Researcher: The target is a CDI immunity protein domain-containing protein from Photorhabdus: MNKEQISWLMTTKDYLYQDHGRDLYDVIYATLSEDKMSYKLFLKMASEGHGFSPSEGFSYALDQDWDIPEEFNEVTFFLGEYESLSISPNHFVQLMQYITDAYIQAYPNDKASVELYMEQLRERYP

The starting binder is a nanobody: QVQLQESGGGLVQAGGSLRLSCAASGSSSTPHSMGWYRQAPGKQREFVAISYRDDGYEAGSVKGRFTISRDNAKNTVYLQMNSLEPEDTAVYYCNVQRGIRDYWGQGTQVTVSA

Computed backbone of the complex, before any changes:
Amino acid sequence: MNKEQISWLMTTKDYLYQDHGRDLYDVIYATLSEDKMSYKLFLKMASEGHGFSPSEGFSYALDQDWDIPEEFNEVTFFLGEYESLSISPNHFVQLMQYITDAYIQAYPNDKASVELYMEQLRERYP
Amino acid sequence: QVQLQESGGGLVQAGGSLRLSCAASGSSSTPHSMGWYRQAPGKQREFVAISYRDDGYEAGSVKGRFTISRDNAKNTVYLQMNSLEPEDTAVYYCNVQRGIRDYWGQGTQVTVSA
């Protein structure tokens, strides 16, 4: 676990916590800090409608995780026995853009690939 | 329901190699995400690697020594383990995440002797 490699993500925490993005931040932080995938792969999965579970009882779901993807209308976070939070798909895209902008500042060589994934995500959740 | 069967574990000398396999069966043909975890005695289960479609990601502790791959025709994910060290001794579990649910295999023992 290398905090220097994820310090770029930590700069987004206050904004996300203040804008209904606490659970999104926490899922991404757990995923990256426990070295379970790169941010690029996390974003690629999201752009294709797939959530992730960084640990038991801690996950988030996108449209392809629903039994009936066409009924998807909210991004849902699951936190053990506590009440889950939900945000609209459009707000999820806005928060992911904010996080991705911070990522690009830290890893400018990845700009083209993450901008492509963000475009795909915007098309998925207009 | 997804059912997972690991194989390929065993006893190997330090510096040796093993290849683990995990075959998936059940309600879907091929999960998009399959991965490997391990658990040494007295320790918590530790992430090793994940395969998502054509992409693979290995944890930093094993990167360069372990490689995840898959064969979609066989619904099978592989973990190629090279340059094994005694610290790699653990039960290795296959994992599939589908929606909000985790599915686990029964595990295969890997023992690396000095």

Where do they meet?

Modeller: The site spans the target's Asp35 to Ser38 loop, a helix bearing Leu41, Lys44, Met45 and Glu48, the His50 to Ser53 loop, and residues around Asp65 and Phe78. Numbering is sequential along each chain, not by an antibody scheme. All structures and binding effects here are computed, not measured.

Researcher: Take isoleucine in place of Ser33, a CDR1 residue that grazes the target's Met45. Which is predicted to bind more strongly, this candidate or the start?

Modeller: The candidate, which becomes the baseline. Ile33 rests against Met45, probably because a larger, nonpolar side chain suits methionine better.

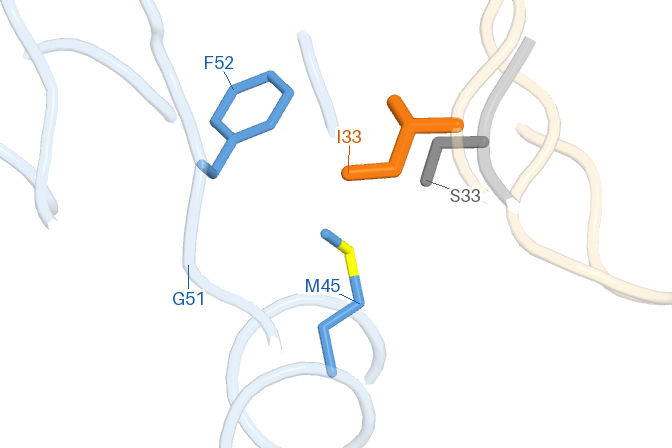
Isoleucine in place of Ser33 near target Met45, with the old side chain gray, the new one orange and target residues blue. The close-ups each come from a single predicted structure, whose polar contacts are dashed; the text follows the consensus of the predictions, so the two can differ.

Researcher: Tyr57 in CDR2 lies along target residues Asp35 to Ser38 and hydrogen-bonds to Asp35. Does valine in its place retain less affinity?

Modeller: Yes, far less is predicted, so Tyr57 stays. Val57 reaches only Met37 and seems too small to cover the loop. Contacts gained elsewhere, including a hydrogen bond from binder Tyr37 to target Lys36, do not compensate.

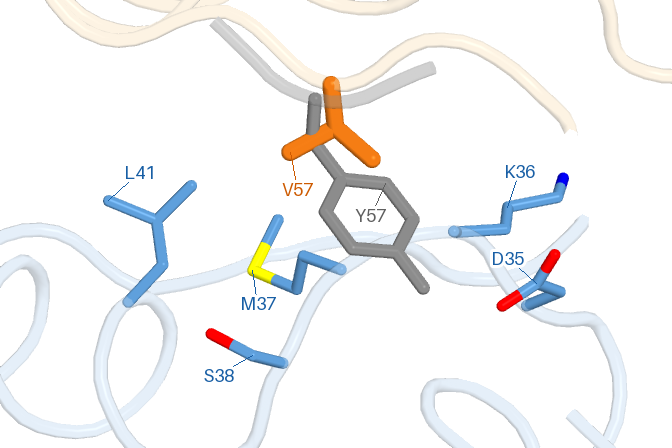
Valine in place of Tyr57, beside target Asp35 to Ser38.

Researcher: Asp55 in CDR2 touches target Leu41 and forms a salt bridge with Lys44. Would glycine there make a stronger or weaker binder?

Modeller: Far weaker, by prediction, and the baseline stands. No reliable binding pose emerges, so contacts cannot explain it, though losing the charge pair and loosening the backbone are plausible causes.

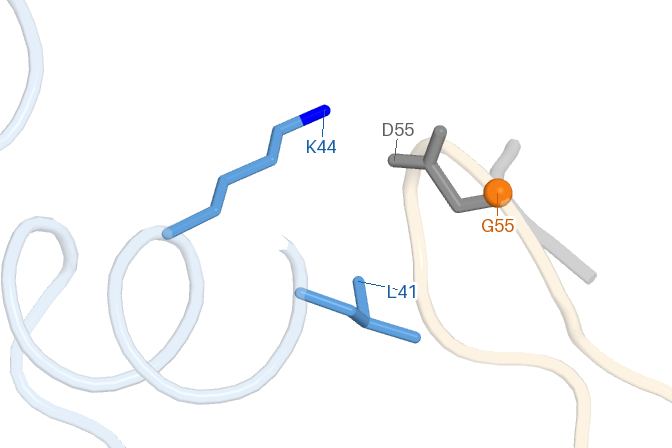
Glycine in place of Asp55, laid onto the baseline pose near target Leu41 and Lys44.

Researcher: His32 in CDR1 leans on the target's His50. Does serine in its place reduce the binder's hold?

Modeller: No, the modelled hold is about the same, and His32 stays. Ser32 still touches His50 and adds a hydrogen bond to it, which suggests the ring is dispensable.

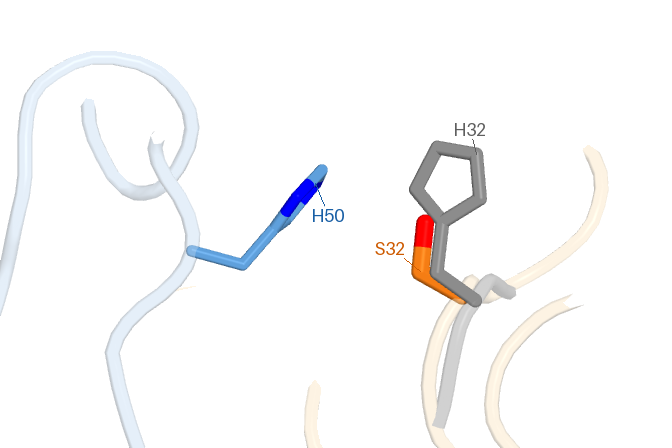
Serine in place of His32, beside target His50.

Researcher: Suppose tryptophan goes in place of Tyr57, along the target's Asp35 to Ser38 loop. Is that an upgrade?

Modeller: More of a wash for predicted binding, so tyrosine remains. Trp57 covers the same stretch and hydrogen-bonds to the Asp35 backbone. Another aromatic side chain with a hydrogen-bond donor can apparently do the job.

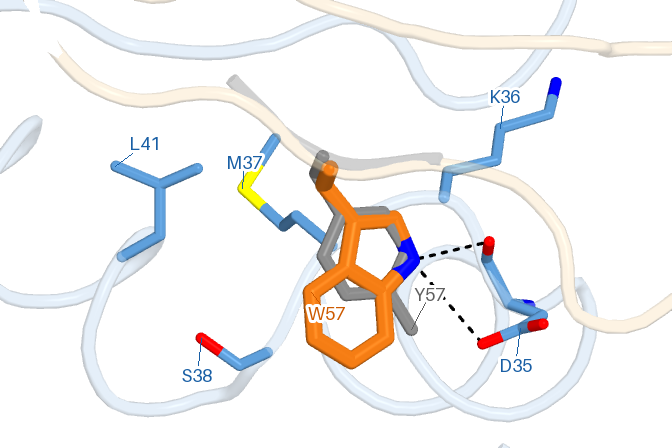
Tryptophan in place of Tyr57, beside target Asp35 to Ser38.

Researcher: Gln97 in CDR3 contacts target Phe52 and Ser53, hydrogen-bonding to the Ser53 backbone. How does glycine there rank against the baseline?

Modeller: The baseline is predicted to bind more strongly and is kept. Gly97 makes no lasting contact with the target, so the lost packing and hydrogen bond probably explain the drop.

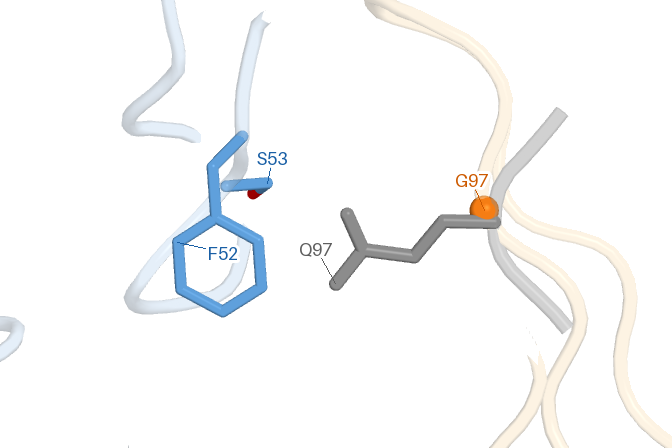
Glycine in place of Gln97, near target Phe52 and Ser53.

Researcher: Tyr52 in CDR2 sits against target Leu41, Met45, Glu48 and His50, hydrogen-bonding to the last two. Does asparagine in its place retain less affinity?

Modeller: Yes, far less is expected, and Tyr52 stays. The candidate has no trustworthy pose from which to read contacts. A short polar side chain presumably cannot fill the space the ring occupies.

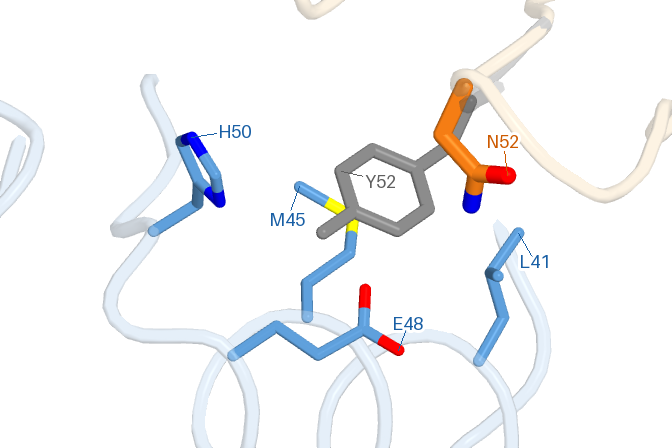
Asparagine in place of Tyr52, laid onto the baseline pose near target Leu41, Met45, Glu48 and His50.

Researcher: Would leucine in place of Tyr57, whose ring spans target Asp35 to Ser38, give a stronger or weaker candidate?

Modeller: Much weaker in the prediction, so it is dropped. Like valine, Leu57 touches only Met37. Hydrophobic character alone seems insufficient on this largely polar loop.

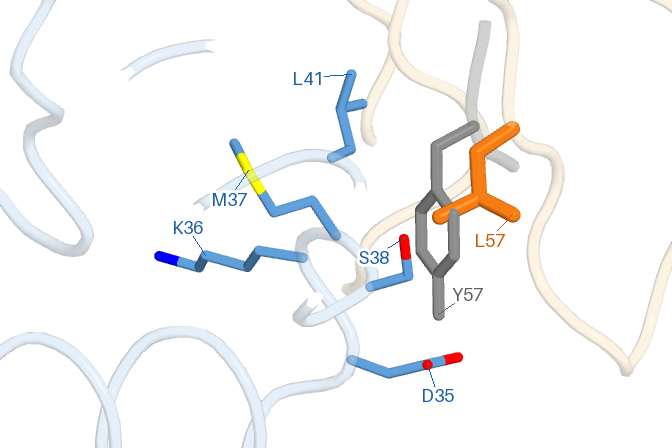
Leucine in place of Tyr57, beside target Asp35 to Ser38.

Researcher: Gly99 in CDR3 only brushes the target's Asp65. Does lysine in its place loosen the hold?

Modeller: No, the computed hold becomes firmer, and Lys99 joins Ile33 in the baseline. It settles against Asp65, while the binder's Ile100 gains contacts with target Ser59 and Asp65. The added packing may help, as may a positive charge near an aspartate, although no salt bridge appears.

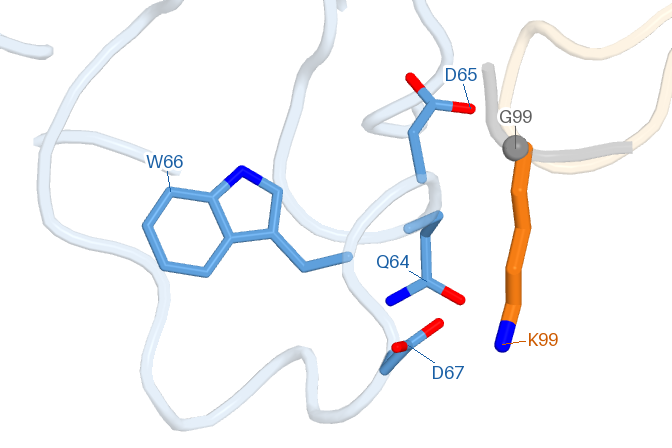
Lysine in place of Gly99, near target Gln64 to Asp67.

Researcher: With Lys99 present, suppose leucine goes in place of Tyr57, which still covers target Asp35 to Ser38. Is that an upgrade?

Modeller: No, a large predicted downgrade, and tyrosine stays. Leu57 again meets only Met37. The binder's Ile33 and Ile100 gain contacts around target Phe52, but these apparently cannot replace the grip on the loop.

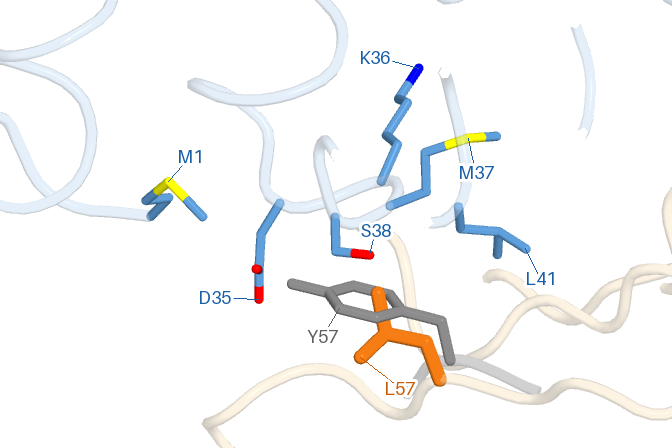
Leucine in place of Tyr57 in the Lys99 baseline, near target Met1 and Asp35 to Ser38.

Researcher: Consider phenylalanine in place of Tyr52, removing the hydroxyl from the residue that hydrogen-bonds to target Glu48 and His50. Which binds more strongly, candidate or baseline?

Modeller: Neither; they are predicted to be about equal, so Tyr52 remains. Phe52 loses the hydrogen bonds but keeps the packing and also touches target Lys44. The ring seems to matter more than the hydroxyl.

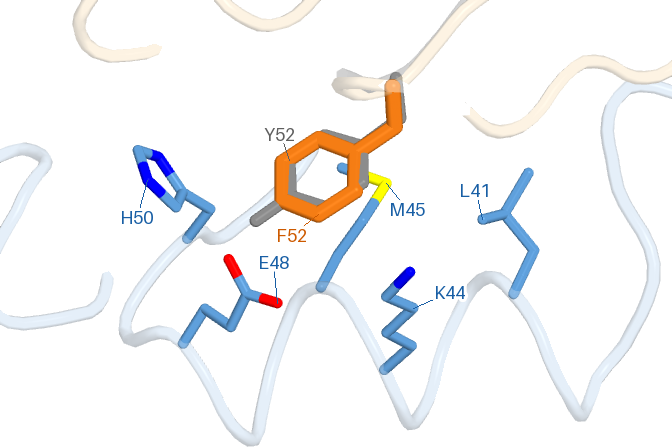
Phenylalanine in place of Tyr52, among target Leu41, Lys44, Met45, Glu48 and His50.

Researcher: Does lysine in place of His32, which rests on target His50, leave less affinity?

Modeller: No, predicted affinity is about the same, and the baseline is unchanged. Lys32 scarcely reaches His50, while binder Arg53 gains packing against target Glu48. Close contact from position 32 appears to add little.

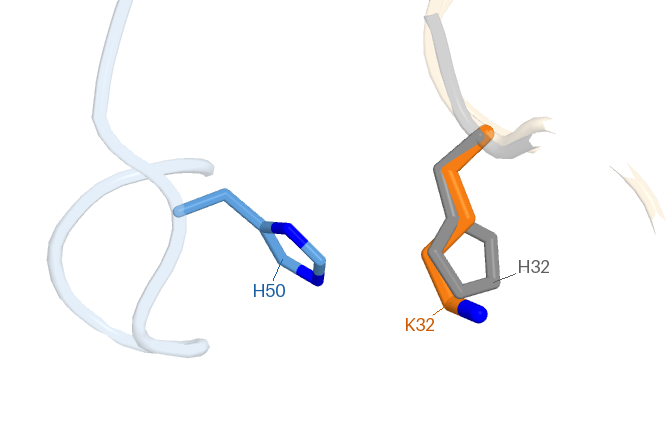
Lysine in place of His32, beside target His50.

Researcher: On the Lys99 baseline, would asparagine in place of Tyr52, the ring against the target's helix and His50, be stronger or weaker?

Modeller: Far weaker, as modelled, so it is set aside. Again there is no dependable pose to inspect. Given that phenylalanine is tolerated, losing the ring is the likely cause.

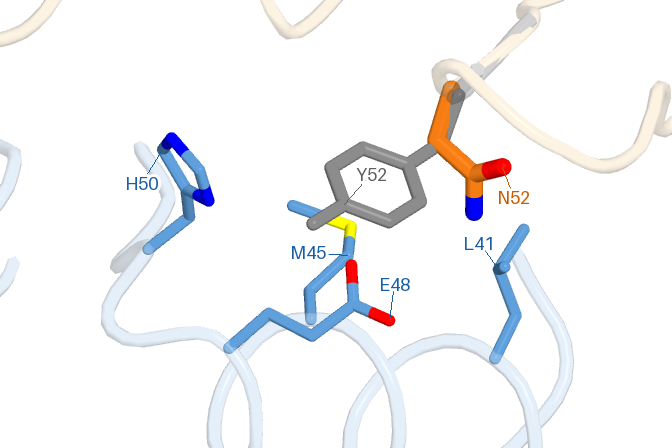
Asparagine in place of Tyr52, laid onto the Lys99 baseline pose near target Leu41, Met45, Glu48 and His50.

Researcher: Does aspartate in place of Tyr57, the hydrogen-bond partner of target Asp35, reduce the hold?

Modeller: Yes, the predicted hold is reduced, and Tyr57 is kept. Asp57 touches target Met37 and hydrogen-bonds to the side chain and backbone of Ser38, but loses Asp35 and Lys36. The new bonds may explain why it suffers less than valine or leucine.

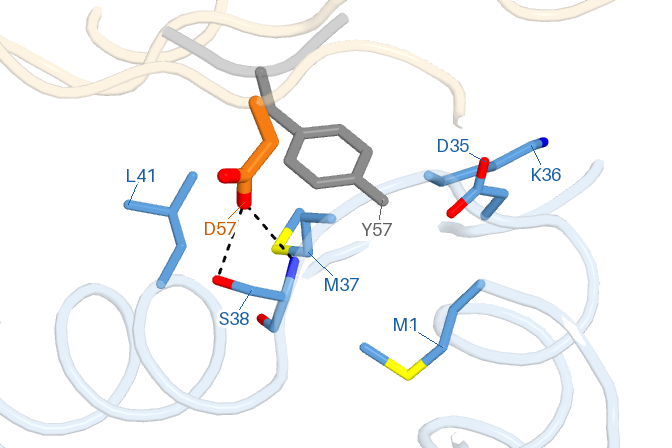
Aspartate in place of Tyr57, beside target Asp35 to Ser38.

Researcher: Arg53 in CDR2 forms a salt bridge with target Glu48. Would tyrosine in its place be an upgrade?

Modeller: No, the prediction is roughly a tie, so Arg53 stays. Tyr53 only skims target His50, and binder Tyr52 gains contact with target Lys44. Either the salt bridge contributes little or the new contact offsets its loss.

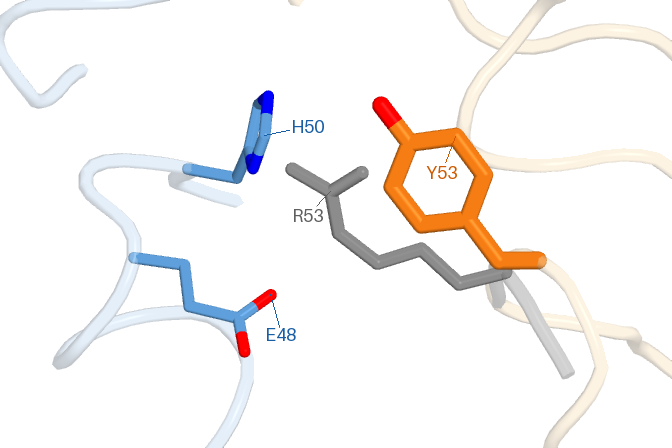
Tyrosine in place of Arg53, near target Glu48 and His50.

Researcher: Rank methionine in place of Tyr57, on the target's Asp35 to Ser38 loop, against the baseline. Which binds more strongly?

Modeller: The baseline, according to the prediction, so it stands. Met57 reaches Asp35, Met37 and Ser38 but lacks the Lys36 contact and the hydrogen bond. Partial coverage probably softens the loss, though extra contacts from binder Ile33, Arg53 and Ile100 do not erase it.

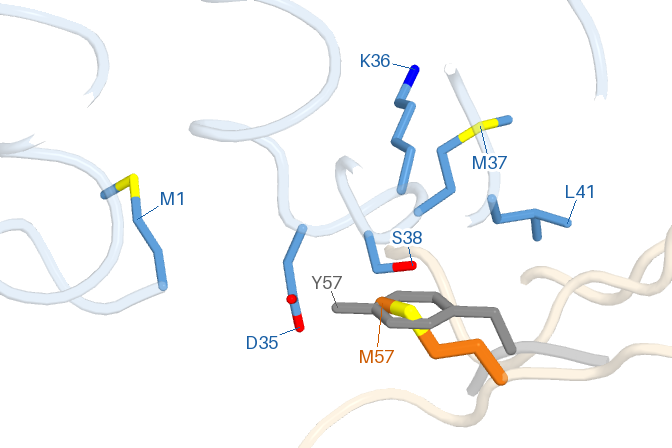
Methionine in place of Tyr57, beside target Asp35 to Ser38.

Researcher: Which design is best overall?

Modeller: The one with two substitutions, isoleucine in place of Ser33 and lysine in place of Gly99. It is predicted to bind far better than the start, with a confidently modelled interface: QVQLQESGGGLVQAGGSLRLSCAASGSSSTPHIMGWYRQAPGKQREFVAISYRDDGYEAGSVKGRFTISRDNAKNTVYLQMNSLEPEDTAVYYCNVQRKIRDYWGQGTQVTVSA

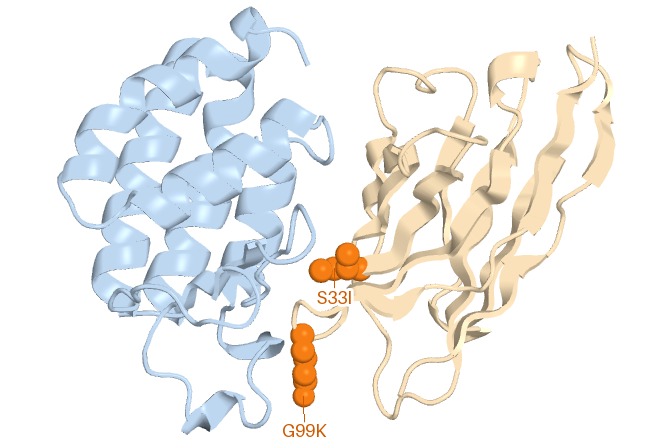
The final complex, with the target pale blue, the binder pale orange, and Ile33 and Lys99 as orange spheres.

Researcher: What does this target want from a binder?

Modeller: The predictions favor two aromatic anchors in CDR2: tyrosine or phenylalanine at 52 against the target's helix, and tyrosine or tryptophan at 57, covering the target's Asp35 to Ser38 loop and hydrogen-bonding to Asp35. They also favor keeping Asp55 by target Lys44 and Gln97 by target Ser53, with nonpolar isoleucine at 33 against target Met45 and lysine at 99 beside target Asp65.

Binder positions 32 and 53 accept the substitutions tried without predicted gain. The changes to avoid are glycine at 55 or 97, asparagine at 52, and nonaromatic residues at 57, especially valine and leucine.